How do you get a small helical protein to grip a site where oily side chains and charges sit side by side? That is the problem posed by ribosome-binding factor A from an Acidobacteriota bacterium. Its leucines and isoleucine offer surface to bury, but they lie among arginines and acidic residues that lose their water when covered. The binder here is a 64-residue minibinder. All structures and effects on binding below are computer predictions, with nothing measured.

Target: MSQRTQRIGDLLRAELSTLVQREMRDPRVALATISEVEVTADLRYARVRVSALGEEPRRLETIAALENARGFLRRELAHRLDLRVTPELRFELDRGPEHSQHISDLLATLGTSEEAEGEGDEE

Starting binder: SEIDEALYEALVVIVGAEIRLYQAAMTSDDPEIRGSPPEISRAAEEAYDAVKDPRDAVRRRERQ

This is the structural model for those sequences.
Amino acid sequence: MSQRTQRIGDLLRAELSTLVQREMRDPRVALATISEVEVTADLRYARVRVSALGEEPRRLETIAALENARGFLRRELAHRLDLRVTPELRFELDRGPEHSQHISDLLATLGTSEEAEGEGDEE
Amino acid sequence: SEIDEALYEALVVIVGAEIRLYQAAMTSDDPEIRGSPPEISRAAEEAYDAVKDPRDAVRRRERQ
Repeated sequence: MSQRTQRIGDLLRAELSTLVQREMRDPRVALATISEVEVTADLRYARVRVSALGEEPRRLETIAALENARGFLRRELAHRLDLRVTPELRFELDRGPEHSQHISDLLATLGTSEEAEGEGDEE
Repeated sequence: SEIDEALYEALVVIVGAEIRLYQAAMTSDDPEIRGSPPEISRAAEEAYDAVKDPRDAVRRRERQ
């Protein structure tokens, strides 16, 4: 990844965060954070990682809300940066090891203690 | 801060220009236009370095 794509990705992350917080009045994104944006070297695509806490169905609704707003977000980015062609936004849940494991195993762990990382192995 | 916001706005303008020049180069086969001109890339890099989140600045300063 070049310094140029990292620089552009960081700017897009900051701009998207502002748009999501101030322009999207959708409660499904209220608990979401834009954690990272990676732009391809040809600037055609931007992978937008979204940190969203809560149960899996709600996190998927957050992604769906962002995907539904993709056209709006691209237009706002184009206006903000004065772009003729804006990278296509692809939204993904940020599933860091802790976050992803907590959601999947927590359902099995909280109720049954089947495989909780800190206590599941004991019972 | 107000200074960080002013620098951020400058970064937006400079990075936008950098992207536009890069996209123009991608539609042109003129030799030597493939990358952004060095001056705009350097300006973008300097603006980016000046617009540091305080938390990012602390991490950059001393995490070695």

The binder's first helix makes most of the initial contacts, covering target I8, L11, L43, L81 and L83, while its second helix meets target R7 and D10. Each candidate is compared with the baseline, meaning the best design so far. Substitutions always refer to the binder.

R20S+Y22H+A44Q scores far below the starting baseline. In the first helix, R20 forms a salt bridge with target D82, and Y22 lies against target R4, D42 and L43 while hydrogen bonding to the A41 backbone. A44, in the second helix, touches target R7. Serine gives up the charge and histidine shortens the aromatic reach, but the candidate has no reliable pose to show which matters.

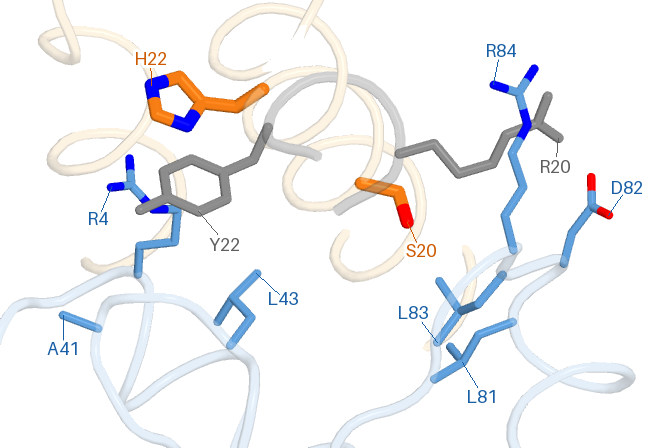
Y22H and R20S laid onto the baseline pose near target R4, A41, L43 and D82, with old side chains gray, new ones orange and target residues blue. Throughout, dashed lines are the polar contacts of just the one model drawn; the description keeps to bonds found in a majority of the models.

Y8R+G16A+R20P is expected to hurt badly. Binder Y8 covers target L11, A14 and E15 and hydrogen bonds to E15, while G16 just grazes target L81 and L83. Proline at 20 removes the salt bridge and tends to disrupt a helix, so it is an obvious suspect, though the placement is too uncertain to clear the other two.

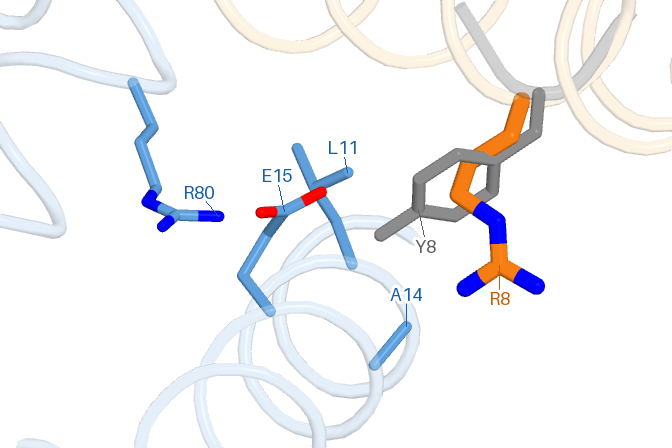
Y8R with target L11, A14, E15 and R80.

G16K+I19F+A44E also scores well below the baseline, with no dependable pose. Binder I19 nestles among target I8, L43 and L83. Phenylalanine is still hydrophobic but may be too bulky, and lysine at 16 puts a long, charged chain beside target leucines. Either could outweigh any attraction between E44 and target R7.

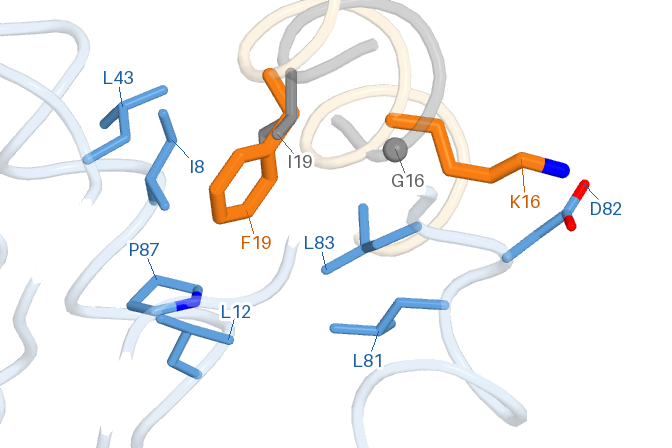
I19F and G16K with target I8, L43, L81 and L83.

V15E+I19V+E45R is expected to hurt. Binder V15 rests on target R7 and L11, and E45, in the second helix, brushes target Q3 and R7. The candidate brings a charge to a hydrophobic contact, trims I19 and points an arginine toward another arginine. All are plausible costs, and the modelled complex is too uncertain to separate them.

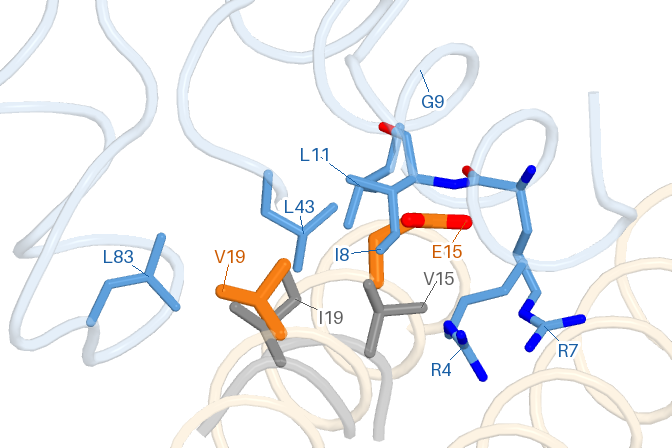
V15E and I19V laid onto the baseline pose near target R7, I8, L11, L43 and L83.

For L11R+E18Y+Y48Q, the score falls far below the baseline. Binder L11 normally meets the target's own L11, E18 pairs with target R7, and Y48 lies on R7 and hydrogen bonds to target D10. No clear pose emerges, perhaps because a hydrophobic contact, an acid and an aromatic ring all go at once.

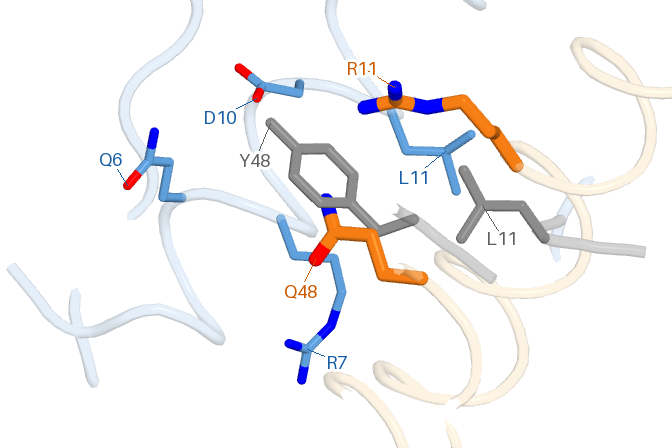
Y48Q and L11R laid onto the baseline pose beside target R7, D10 and L11.

M26H+S36E+Y48M scores below the baseline and cannot be placed reliably. Binder M26 contacts target D42, and S36, in the loop between the helices, sits at the edge of target R4. Glutamate seems a reasonable neighbor for that arginine, but methionine at 48 cannot reproduce the tyrosine's hydrogen bond, so any benefit could be masked.

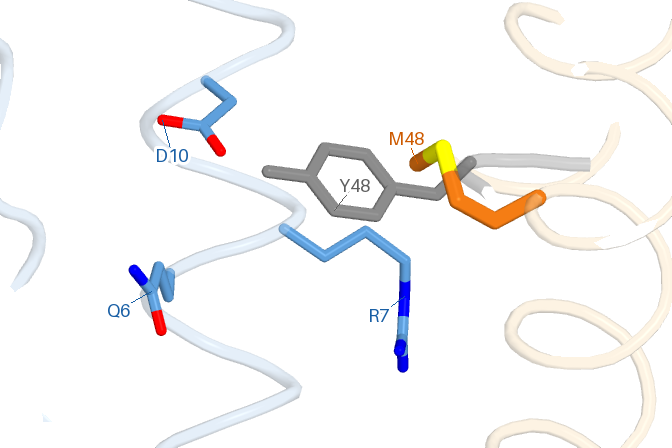
Y48M with target Q6, R7 and D10.

Q23H+E45N+V58L is expected to hurt a great deal, and its pose is unresolved. Binder Q23 hydrogen bonds to the backbone of target V85, a geometry the stiffer histidine may not match. E45N removes a negative charge near target R7, while V58 has no lasting target contact to lose.

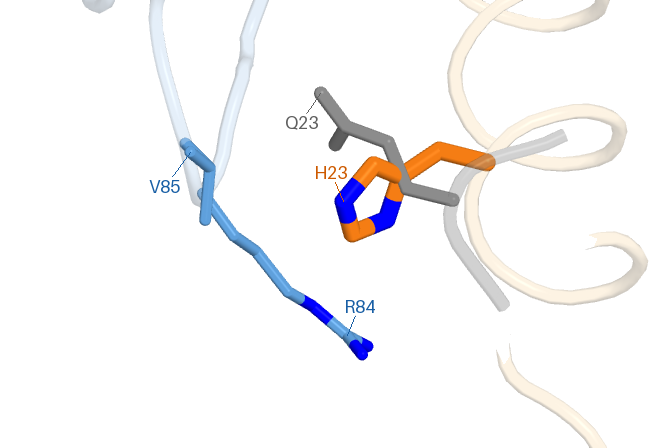
Q23H laid onto the baseline pose next to target R84 and V85.

A17T+M26Q+S41D scores about level with the baseline and is not kept. In the second helix, D41 turns a glancing contact with target R7 into a salt bridge. Binder R20 gains hydrogen bonds to the target backbone at L81 and D82, and binder R55 reaches target A14. Against that, Q26 only skims target D42 and R44, and I19 loses target L43. Position 17 stays off the interface. The gains and losses may simply cancel.

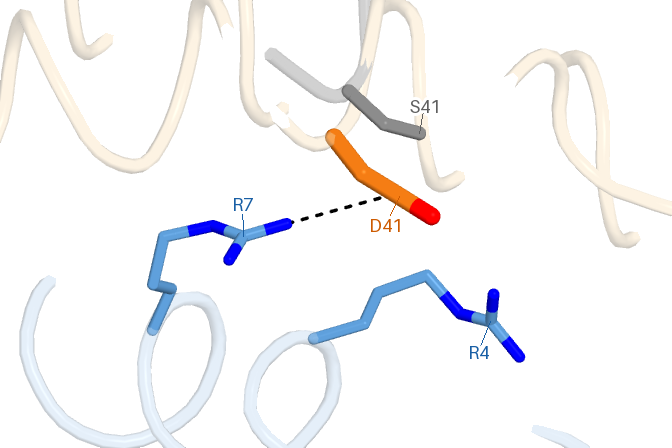
S41D with target R4 and R7.

R20I+E45D+Y48L lands far below the baseline, without a trustworthy pose. Aspartate preserves the charge at 45, but the other substitutions replace the partners of target D82 and D10 with hydrocarbon. Leaving those acids unsatisfied is a likely cost, though neither substitution is tested alone.

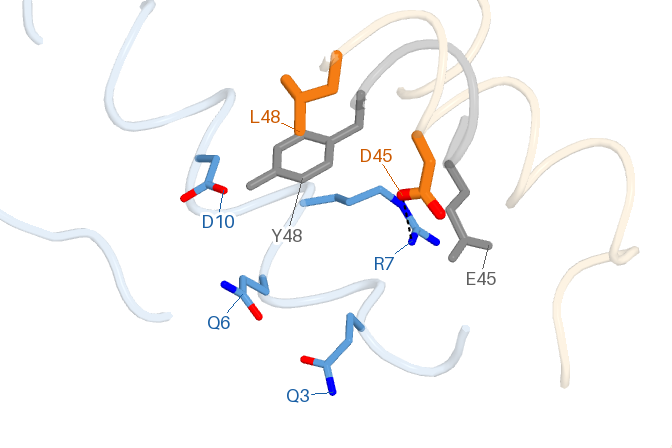
Y48L and E45D with target Q3, R7 and D10.

E18N by itself is expected to hurt severely. Glutamate lies against target R4 and forms a salt bridge with R7, whereas asparagine is shorter and neutral. No convincing pose remains, which suggests that this baseline depends on the charge or the reach of E18 beside those arginines.

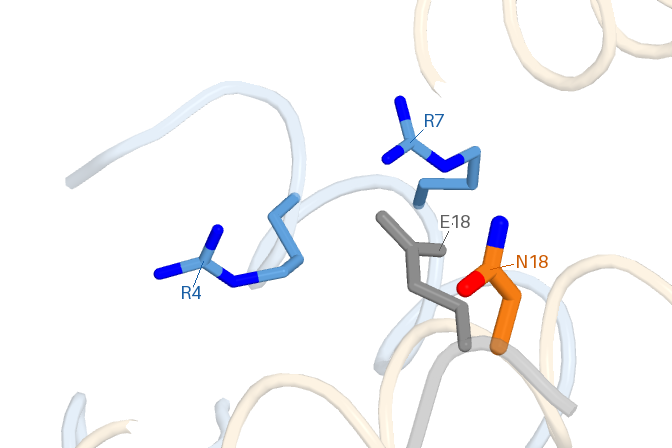
E18N laid onto the baseline pose near target R4 and R7.

G16I scores far below the baseline too. The light contact of glycine with target L81 and L83 might look like a gap to fill, yet isoleucine leaves the binder without a settled pose. My inference is that the helix passes too close here to fit a side chain, which would also suit the earlier candidates carrying alanine and lysine.

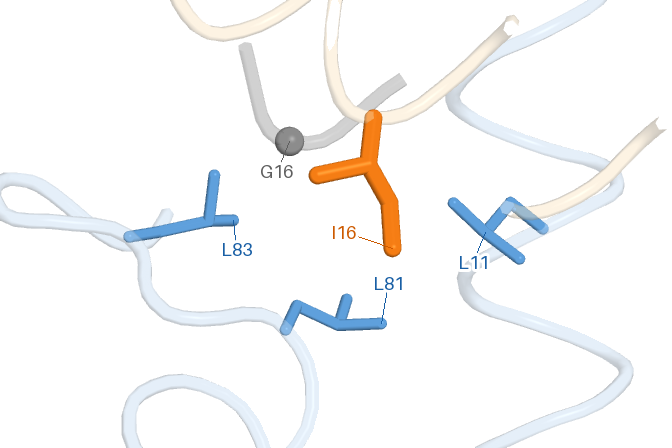
G16I with target L11, L81 and L83.

With V12E+V15Y+Q23L, the expected harm is large and the placement uncertain. Binder V12 sits on target R80 and L81, so glutamate would meet a leucine as well as a possible charge partner. Tyrosine adds considerable bulk at 15, and leucine at 23 has no side-chain group to hydrogen bond with the target V85 backbone.

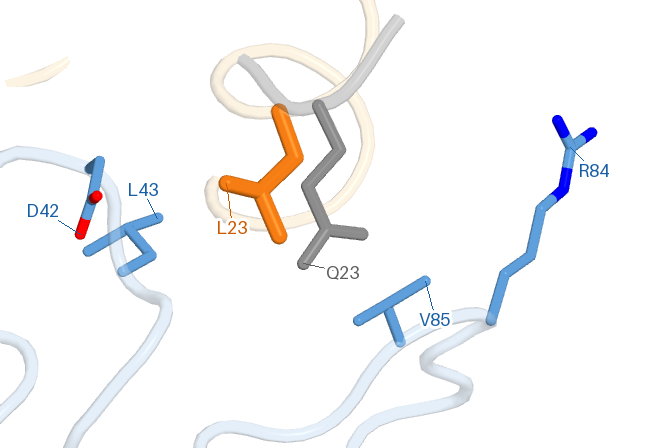
Q23L laid onto the baseline pose near target D42, L43, R84 and V85.

V15Q alone scores far below the baseline. Valine's contact with target R7 and L11 gives way to a longer, polar side chain, and no firm pose is found. Together with the glutamate and tyrosine candidates, this points to a position that prefers something compact and nonpolar.

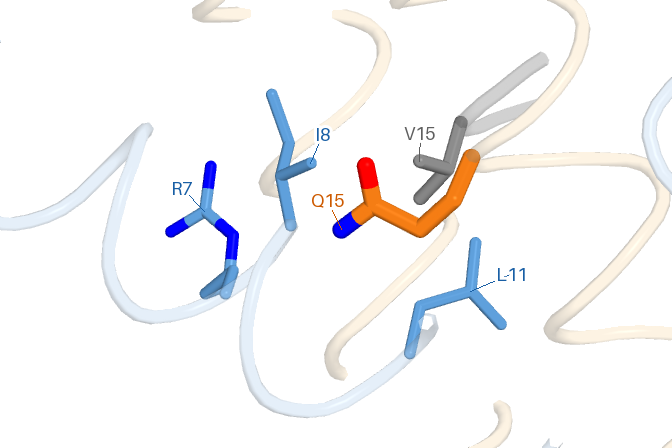
V15Q with target R7, I8 and L11.

A6L+S36D+E45D scores far above the baseline and replaces it. In the loop, D36 makes a salt bridge with target R4, which serine had only grazed. D45 likewise goes from a marginal contact to packing against target Q3 and pairing with R7. L6 makes no steady contact with the target.

Elsewhere, I19 loses target L43, A44 loses R7, and Y48 loses its hydrogen bond to D10. Binder R20 gains backbone bonds to target L81 and D82, but those also appeared in the candidate that scored level. The new salt bridges are therefore the more appealing explanation, although no substitution is isolated, and E45D was also part of a candidate that scored poorly.

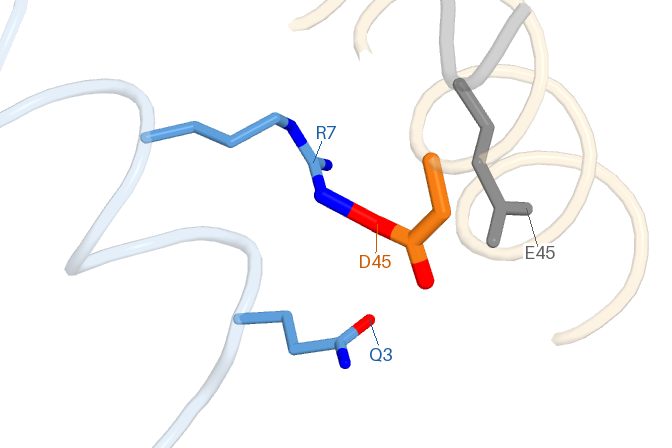
E45D with target Q3 and R7, the old binder laid onto the new pose.

Y22R is expected to help, and it becomes the baseline in turn. In the design it modifies, tyrosine touches target D42 and L43. Arginine keeps L43, lies along target R4 and hydrogen bonds to its backbone. Binder M26 now packs against target D42 and L43, and the D36 backbone gains a hydrogen bond to R4.

This comes despite a close approach of like charges and the loss of E18's salt bridges to target R4 and R7. Possibly D36 offsets the repulsion, and the new acids make the E18 pairings less necessary than they seemed in the starting design.

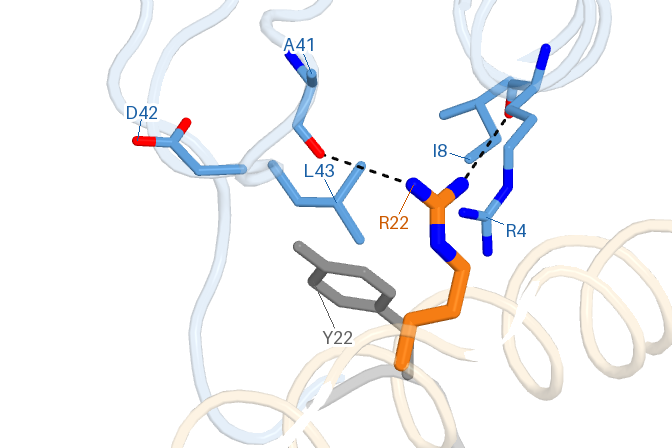
Y22R with target R4, I8, D42 and L43.

P37K scores below this baseline and is dropped. The backbone of the loop proline hydrogen bonds to target R4, whereas lysine hardly contacts it. The D36 backbone bond and R22's packing against R4 also disappear, as does V15's contact with target L81. Proline probably holds the loop in shape around R4, and an extra positive charge may add to the cost.

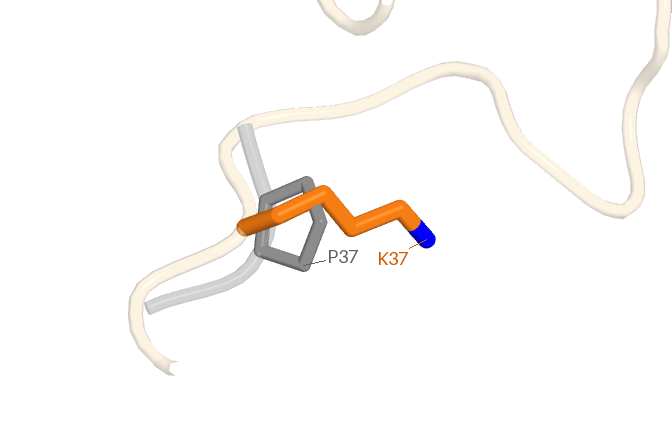
P37K, with no target residue close enough to be drawn.

I19T is expected to hurt substantially. In this baseline, isoleucine fits against target I8 and L83. Threonine keeps the branching but is smaller and carries a hydroxyl, and the pose becomes unreliable. Since the candidates with valine and phenylalanine also fared poorly, shape may matter here along with hydrophobicity.

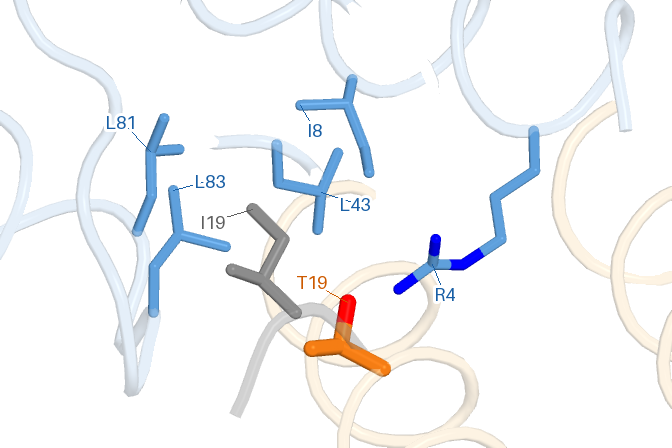
I19T near target I8, L43, L81 and L83.

The best design overall carries A6L+Y22R+S36D+E45D. It scores far above the start, and its interface is predicted with confidence.

Final binder: SEIDELLYEALVVIVGAEIRLRQAAMTSDDPEIRGDPPEISRAADEAYDAVKDPRDAVRRRERQ

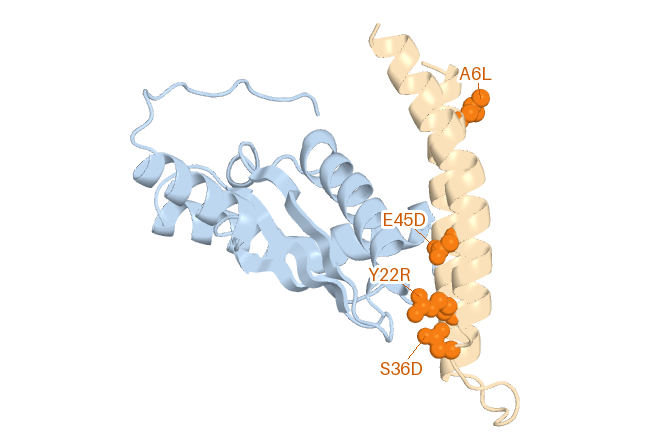
The final complex, with the target pale blue, the binder pale orange and side chains that differ from the start shown as orange spheres.

For this target, the predictions favor a closely fitted hydrophobic center. Binder V12, V15 and I19 cover target I8, L11, L81 and L83, with glycine kept at 16. The clearest things to avoid are polar side chains at 15 or 19 and bulk at 16.

Around that center, they favor acids facing the target's arginines: binder D36 at R4, D45 and D49 at R7, and E9 at R80. Target R4 is further enclosed by binder R22, P37 and S41, so keep the loop proline. E18 is also worth keeping, since asparagine there scored so poorly in the starting design.

The remaining edges use binder Y8 against target L11, A14 and E15, R20 against D82, Q23 at the V85 backbone, M26 on D42 and L43, and Y48 on R7. These were only changed in combination, so their individual importance is less certain. Judge any added charge in context, because a new salt bridge need not raise the score, and a well-placed arginine can be favored even beside another one.